# What RepA's helix-and-loop face asks of a three-helix minibinder

The residue that stands out at this site is an arginine, the only part of the contact surface that lies in a strand. Around it are a tyrosine, a run of leucines and glutamates along the helices, and two neighboring tryptophans near the chain's end. The target is replication protein RepA from Thermococci, possibly just one domain of it, and the binder is a 70-residue minibinder. All structures and binding outcomes here come out of a model; none was measured.

Target (RepA): MEEVPQIRRRRPAVEKKIAEITPEDVRVSLVGKVVKVDKIDYIFWLDDGTGVIAIECEENILPKIGQTVRVIGRVIRNEKVHIYGEVVQDFSNVNLDYLEEIQELEKKILPKLENALVWWLE
Starting binder: NIEVSKDELLEILNNVRDKLLFFLSSPPKEPSPEEIREIYIEEVENAMEEYKDYPQAVEFLQILKDLLLQ

Predicted starting complex, target first:
């Protein structure tokens, strides 16, 4: 009787812009505006200003066109890269200029933080 | 001592960022870029108290705080 190892292998989401998603990414957090919805297949398209990506989701979390959302989900790698959206959060009250300011600040500091982690964790 | 994995440290960072974004969703007034950085630092300090029993987490957060103070 083995434990279920998948529960212990859940990876934290990495904050990304759509243009920054690579095939090596496992789980990402994206923020953008819903620009298209397919209610038949439960897919929506998210535009974060750097690209547009398809988000596959469950029926009960399908957002509306024009809504600003944060999507946390798994990167799916088949013929096209898309996201299986595990969480879709309403971000209508988030000022995207503040988010951009945080992202610009983090662009300067997170590489230095990651370098420090390499020293510590290796 | 209690070890903290890289994934756990990244989750701590994600939680700090989430709290910052939550605060900024209803600010009492429009913050400047400098005020946003200051609030980020405050959330890092709150996390240092939350994870005080995990020295690697506190040290990670201290490095983050120092970088934000530059």
């Amino acid at each position: 009787m083995e434990e279920v190892p998948q529960i212990r292998r859940r990876r934290p989401a990495v904050e990304k812009k759509i243009a920054e998603i690579t095939p090596e990414d496992v789980r990402v957090s994206l923020v953008g505006k819903v620009v298209k919805v397919d209610k038949i297949d439960y897919i929506f398209w998210l535009d974060d200003g750097t690209g547009v990506i398809a988000i596959e989701c469950e029926e009960n979390i399908l957002p509306k066109i024009g809504q600003t959302v944060r999507v946390i989900g798994r990167v799916i790698r088949n013929e096209k890269v898309h996201i299986y959206g595990e969480v879709v959060q309403d971000f209508s009250n988030v000022n995207l200029d503040y988010l951009e300011e945080i992202q610009e600040l983090e662009k300067k500091i997170l590489p230095k933080l990651e370098n420090a982690l390499v020293w510590w964790l290796e | 001592n209690i070890e903290v994995s890289k994934d756990e440290l990244l989750e701590i960072l994600n939680n700090v960022r989430d709290k910052l974004l939550f605060f900024l969703s209803s600010p009492p007034k429009e913050p400047s870029p400098e005020e946003i950085r200051e609030i980020y630092i405050e959330e890092v300090e709150n996390a240092m108290e939350e994870y005080k029993d995990y020295p690697q987490a506190v040290e990670f957060l201290q490095i983050l705080k120092d970088l934000l103070l530059q």

That arginine is target Arg70, and binder Asp18 forms a salt bridge with it in the starting design. Each mutant below is compared with the parent, meaning the best design so far.

## Helix 1 and the leucine patch

The first mutant carries Leu10 to Ile in helix 1 and Phe60 to Trp in helix 3. According to the prediction, this pair makes the binder better at holding the target, so both substitutions enter the parent. Residue 10 packs on target Pro12 before and after, and residue 60 stays on target Leu113 and Leu117. The contacts don't explain the gain, and the two changes can't be separated.

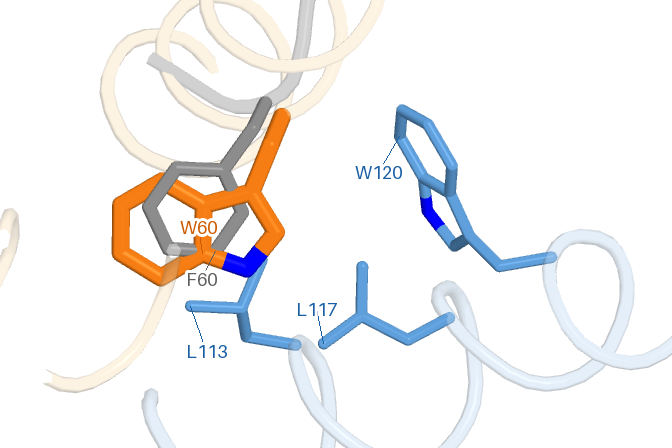
Phe60 to Trp, old side chain gray and new one orange, with target Leu113, Leu117 and Trp120 in blue. Each close-up shows one of several predicted models, with close polar atoms joined by dashes; the text counts only contacts that most of the models share.

Next come Glu11 to Gln and Leu13 to Phe, both in helix 1. Introducing them will, by the model's estimate, lower binding to the target by a wide margin, and the parent stands. Gln11 only grazes target Arg9 and Pro12, much as Glu11 grazed Pro12, and Phe13 still packs on target Leu110. Elsewhere, binder Asp7 loses its salt bridge with target Arg11 and Leu9 comes off Trp120, while Lys6 gains Leu117. The lost charge pair may be part of the cost.

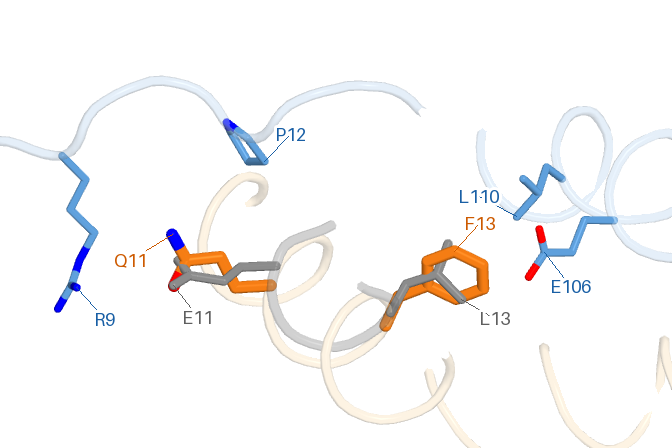
Leu13 to Phe and Glu11 to Gln, with target Arg9, Pro12, Glu106 and Leu110.

Asp7 itself changes in the following mutant: Asp7 to Val, with Leu64 to Val in helix 3. The model suggests that this pair leaves affinity for the target lower than before, and neither change is kept. Asp7 packed on target Arg11 and Pro12 and paired with the arginine's charge; Val7 has no steady contact. Val64 stays on target Leu113, though binder Leu9 and Leu13 lose Trp120 and Leu110. A likely factor is that valine has no charge to offer Arg11.

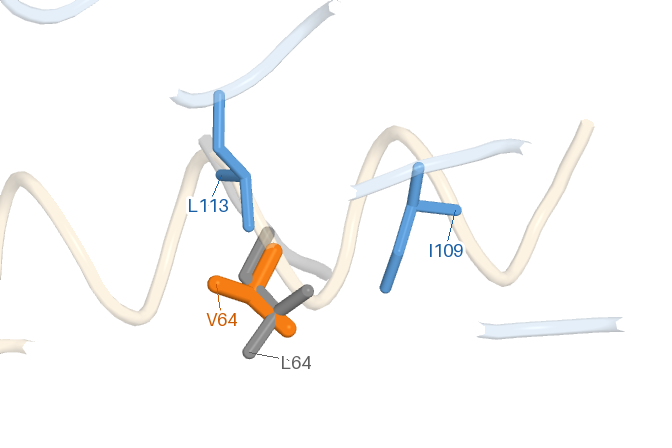
Leu64 to Val, with target Ile109 and Leu113.

Now Asn15 to Ala in helix 1 and Gln56 to Leu in helix 3. For this variant, the predicted binding affinity holds steady, and the parent is unchanged. Residue 15 has no steady target contact in either form, and residue 56 packs on target Trp120 in both. Binder Glu11 gains Pro12 while Leu9 loses Trp120. With so little altered at the two positions, a flat result is unsurprising.

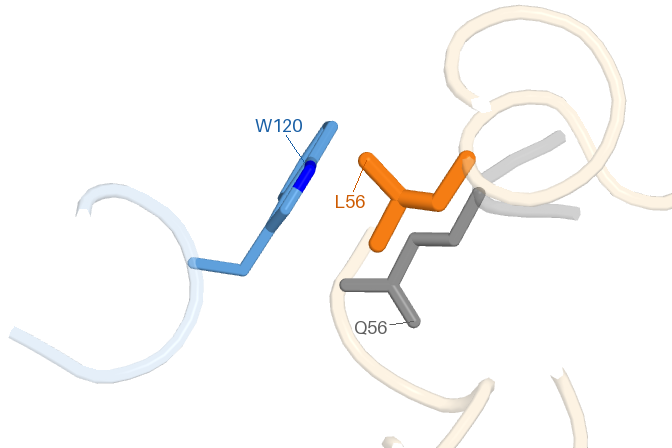
Gln56 to Leu, with target Trp120.

## Arg70, Glu106 and the middle of the site

This mutant combines Arg17 to Lys and Asp18 to Ser, neighbors in helix 1. In binder-against-target terms, it is a predicted regression from the running best, and a large one. Lys17 keeps the salt bridges to target Glu15 and Glu106. Ser18 replaces the salt bridge to Arg70 with a hydrogen bond. Leu9 and Ile36 of the binder even gain Leu117 and Ile102, while Asp7 stops packing on Arg11. Losing the negative charge opposite Arg70 is the plainest suspect, though Lys17 isn't cleared.

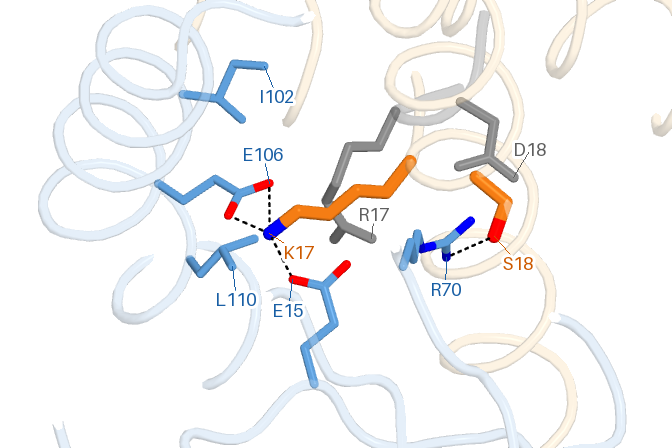
Arg17 to Lys and Asp18 to Ser, with target Glu15, Arg70, Ile102, Glu106 and Leu110.

Three substitutions follow: Ser5 to Thr in a loop, Tyr40 to Trp in helix 2 and Glu59 to Lys in helix 3. If the binder undergoes them, its complex with the target is expected to form far less readily, so the parent stays. In the parent, Tyr40 packs on target Ile102 and Glu106 and hydrogen-bonds to Glu106; Glu59 only brushes Trp119 and Trp120, and Ser5 has no steady contact. The model can't place the mutant reliably, so there are no new contacts from which to argue a cause.

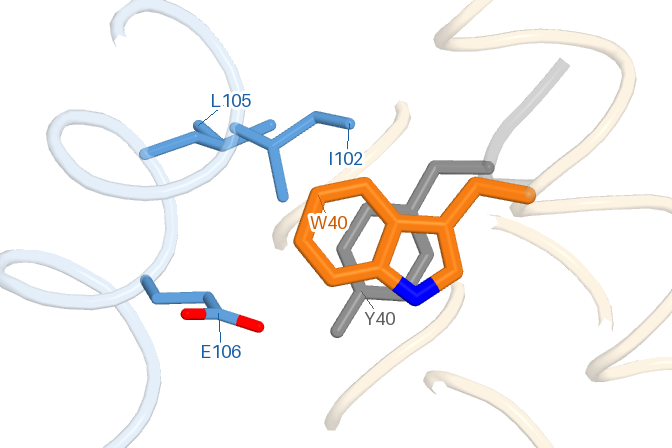
Tyr40 to Trp, with target Ile102, Leu105 and Glu106.

## The helix 3 aromatic and the tryptophan end

Here the substitutions are Ile2 to Tyr and Pro27 to Ile in loops, plus Trp60 to Val in helix 3. According to the prediction, they make the binder worse at holding the target, and none is carried forward. Residues 2 and 27 have no steady contact once changed. Val60 keeps target Leu117 but loses Leu113, which fits its smaller size. Binder Arg17 gains Ile102, and Leu21 gains Val94 and Tyr98. Against that, Asp7, Leu13 and Asn14 lose contacts with Arg11, Leu110 and the backbone of Ala13.

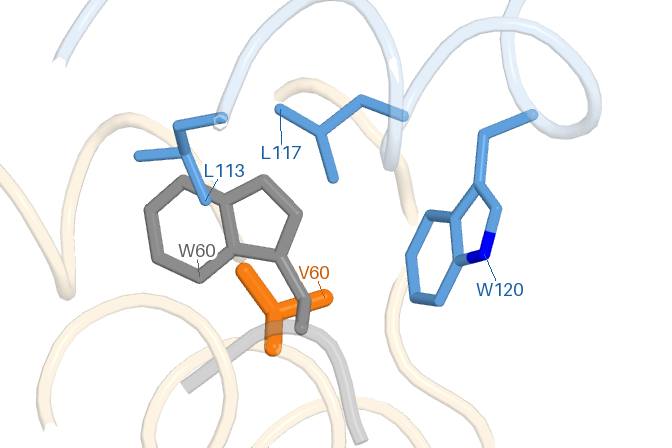
Trp60 to Val, with target Leu113, Leu117 and Trp120.

The next mutant has Lys6 to Arg and Leu9 to Ala in helix 1, and Trp60 to Phe, which restores the original residue. Introducing all three will, the model predicts, raise binding to the target, and they join Ile10 in the new parent. Arg6 forms a salt bridge with target Glu114 and packs on Leu121, where Lys6 had no steady contact, although it also sits near the like charge of Arg11. Ala9 gives up Trp120, Phe60 keeps Leu113 and Leu117, and binder Ile10 gains Val14. The new charge pair may help, but the credit belongs to the set.

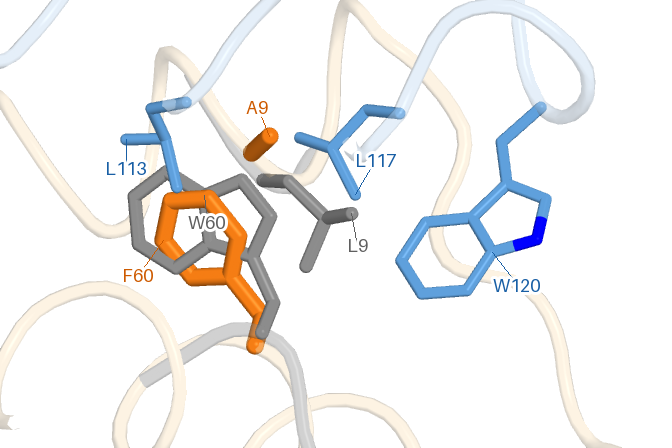
Trp60 to Phe and Leu9 to Ala, with target Leu113, Leu117 and Trp120.

Leu13 to Phe now returns on this parent, paired with Gln56 to Leu. The model suggests that the pair leaves affinity for the target lower than before, and the parent holds. Phe13 adds target Glu106 to its contact with Leu110, and residue 56 has no steady contact either way. Binder Glu30 gains Tyr98, while Leu21 loses Ile102. Phenylalanine's extra bulk may fit poorly here, despite the added contact.

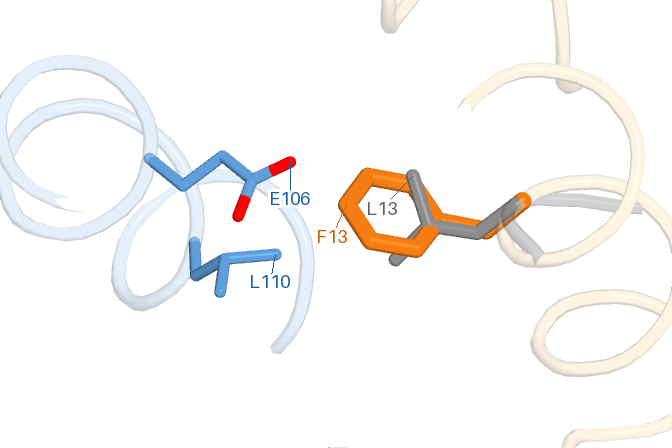
Leu13 to Phe, with target Glu106 and Leu110.

## Around Tyr98 and the helix 3 leucines

This mutant has Arg6 to Lys, Pro27 to Tyr and Leu67 to Phe. For this variant, the predicted binding affinity declines sharply, and all three are dropped. Lys6 loses target Glu114 and Leu121 and packs on Trp119 instead. Tyr27 has no steady contact, where Pro27 only grazed Tyr98. Phe67 keeps Ile109, Lys112 and Leu113, and binder Tyr40 gains Leu105. The lost Glu114 salt bridge probably contributes, but the other two changes could matter too.

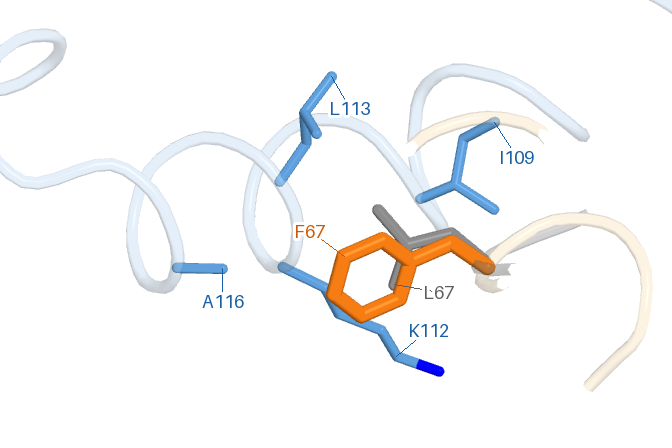
Leu67 to Phe, with target Ile109, Lys112, Leu113 and Ala116.

Pro31 to Val in the loop comes with Glu59 to Lys in helix 3. Set against the target, this binder shows no predicted change from the running best, so the parent remains. Val31 still packs on target Tyr98 and adds a hydrogen bond from its own backbone; binder Lys29 gains a backbone hydrogen bond to Tyr98 as well. Lys59 packs on Trp120, which Glu59 only grazed, and Glu3 gains Leu121. The contacts don't show why these additions bring no benefit.

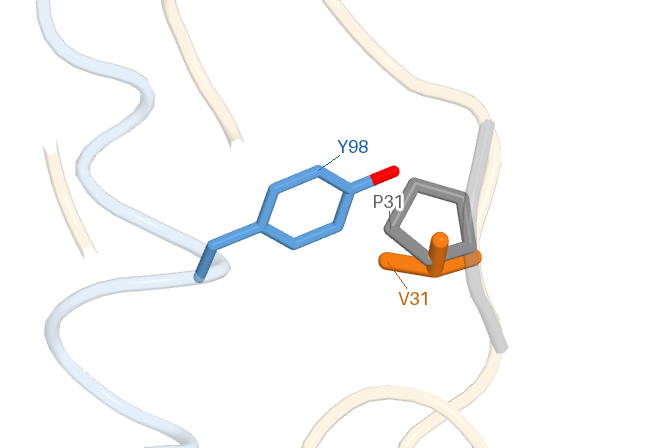
Pro31 to Val, with target Tyr98.

Ser25 to Asn, near the end of helix 1, is joined by Gln56 to Leu. If the binder undergoes both, its complex with the target should form far less readily, and the parent stays. Ser25 just touched target Asn93; Asn25 packs on Val94, and its side chain hydrogen-bonds to the backbone of Asn95. Leu56 gains Trp120. On paper the interface looks richer, so the contacts leave the drop unexplained.

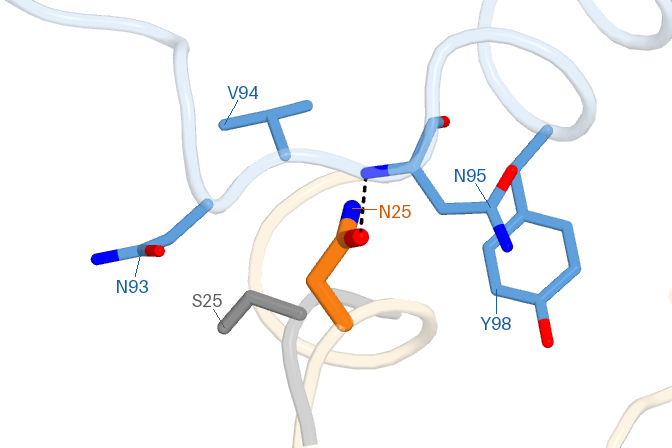
Ser25 to Asn, with target Asn93, Val94, Asn95 and Tyr98.

## Arg11, Glu114 and the helix 2 face

Another triple: Arg6 to Leu, Arg37 to Met in helix 2 and Phe60 to Val. According to the prediction, it makes the binder worse at holding the target, and nothing is carried forward. Leu6 still packs on target Glu114 but loses the salt bridge and Leu121. Met37 stays on Leu105. Val60 only brushes Leu113 and Leu117, while binder Leu64 gains Ile109. Lost charge at 6 and lost size at 60 are both plausible causes.

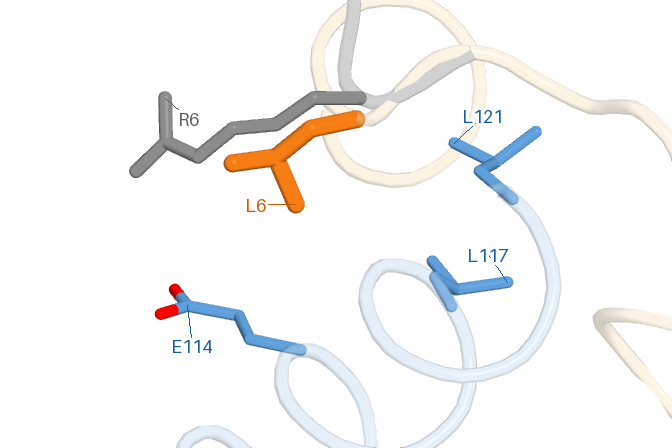
Arg6 to Leu, with target Glu114, Leu117 and Leu121.

Asp7 to Tyr, Asp18 to Gln and Pro33 to Arg come together next. Introducing them will, by prediction, lower binding to the target severely, and the parent is kept. Tyr7 still packs on target Arg11 and Pro12 but has no salt bridge, and Gln18 hardly reaches Arg70. Arg33 gains a salt bridge with Glu101. Binder Ile10 loses Val14, and Asn14 loses the backbone of Ala13. Two acids facing two arginines are gone, which may outweigh the one new charge pair.

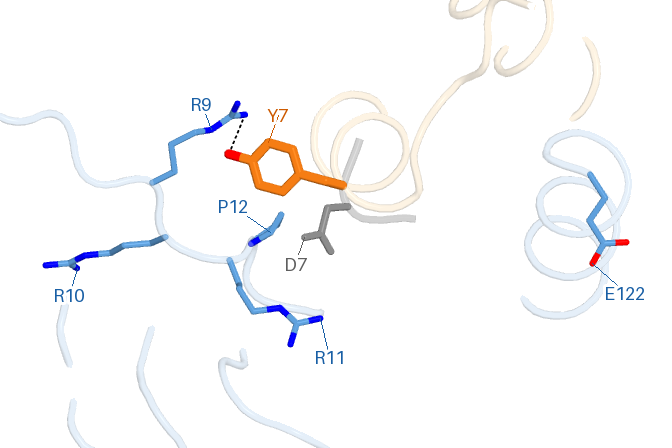
Asp7 to Tyr, with target Arg9, Arg10, Arg11, Pro12 and Glu122.

Then Ile10 to Met in helix 1 with Ile36 to Lys in helix 2. The model suggests that this pair leaves affinity for the target far lower than before, and both isoleucines stay. Ile10 packs on target Pro12 and Val14, Ile36 on Tyr98 and Glu101. The mutant has no dependable predicted placement, so its contacts can't be compared. Lysine's charge in place of a greasy side chain beside Tyr98 is one possible reason.

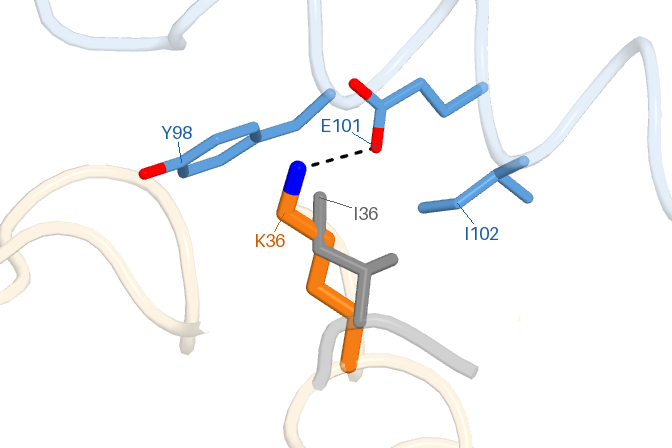
Ile36 to Lys, with target Tyr98, Glu101 and Ile102.

Arg6 to Tyr, Phe60 to Leu and Leu64 to Phe form the next mutant. For this variant, the predicted binding affinity falls a long way, and the parent is untouched. Tyr6 keeps target Leu121 but not the salt bridge with Glu114. Leu60 holds Leu113 and Leu117, and Phe64 packs more firmly on Ile109 and Leu113. Binder Leu13 loses Leu110. The missing charge at 6 is a reasonable suspect, not a proven one.

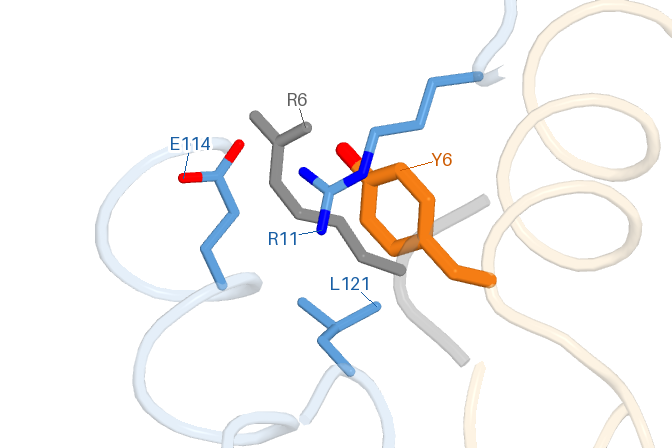
Arg6 to Tyr, with target Arg11, Glu114 and Leu121.

Asp7 to Asn, Tyr40 to Phe and Phe60 to His are tried together. Against the target, this binder is a steep predicted regression from the running best, and the parent stands. Asp7 had its salt bridge with target Arg11, despite the nearby like charge of Glu122; Tyr40 had its hydrogen bond to Glu106, and Phe60 its packing on Leu113 and Leu117. No trustworthy placement emerges for the mutant. Asparagine lacks aspartate's charge and phenylalanine lacks tyrosine's hydroxyl, so either could weaken the fit.

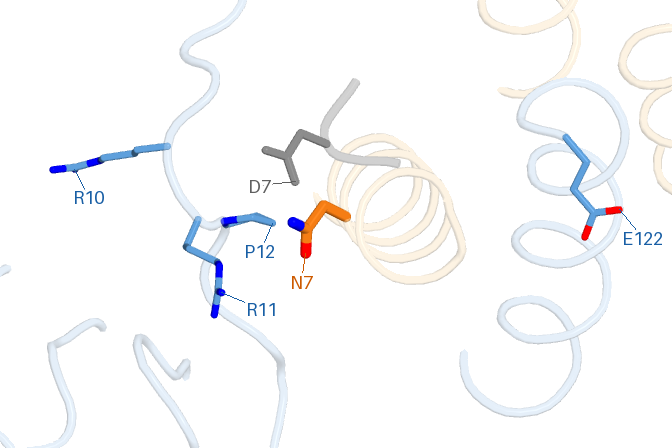
Asp7 to Asn, with target Arg10, Arg11, Pro12 and Glu122.

The best design is therefore the parent carrying Lys6 to Arg, Leu9 to Ala and Leu10 to Ile, with Phe60 as at the start. It is predicted to bind far better than the starting design.

Final binder: NIEVSRDEAIEILNNVRDKLLFFLSSPPKEPSPEEIREIYIEEVENAMEEYKDYPQAVEFLQILKDLLLQ

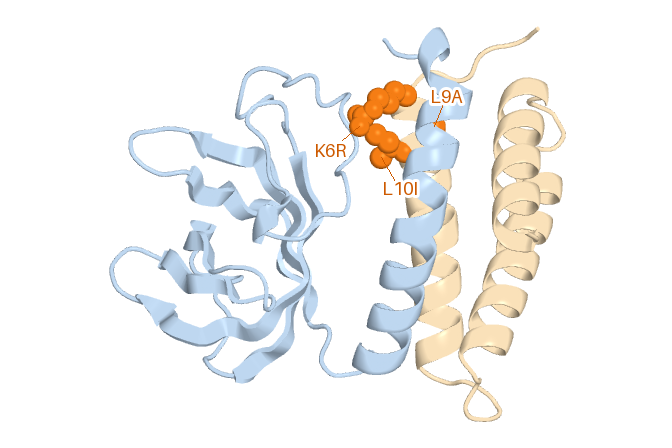
The whole final complex, target pale blue and binder pale orange, with the side chains that differ from the start as orange spheres.

## What this target wants from a binder

The predictions favor charges that answer the target's own. Position 7 wants an acid facing Arg11: Val, Tyr and Asn all appear in weaker mutants. Position 18 likewise favors Asp opposite Arg70 over Ser or Gln. Position 6 favors Arg, which reaches Glu114 and Leu121; Lys, Leu and Tyr all accompany losses from that parent.

Between the charges, the surface favors fitted hydrophobic side chains. Position 60 looks best with a large aromatic, Phe or Trp, on Leu113 and Leu117, while Val, Leu and His come with declines. Keep Leu at 13, since Phe appears in two weaker mutants, and Ile at 10 and 36. Tyr40, which packs on Glu106 and hydrogen-bonds to it, is best left alone: Trp and Phe both accompany large drops.

Avoid judging a change by contact count alone, because Asn25 and Phe13 add contacts in mutants that fare worse. Positions 15, 31, 56 and 59 look more forgiving, each having changed in a pair with no predicted effect. Every mutant here changes at least two residues, so these are leanings, and single substitutions would be the way to test them.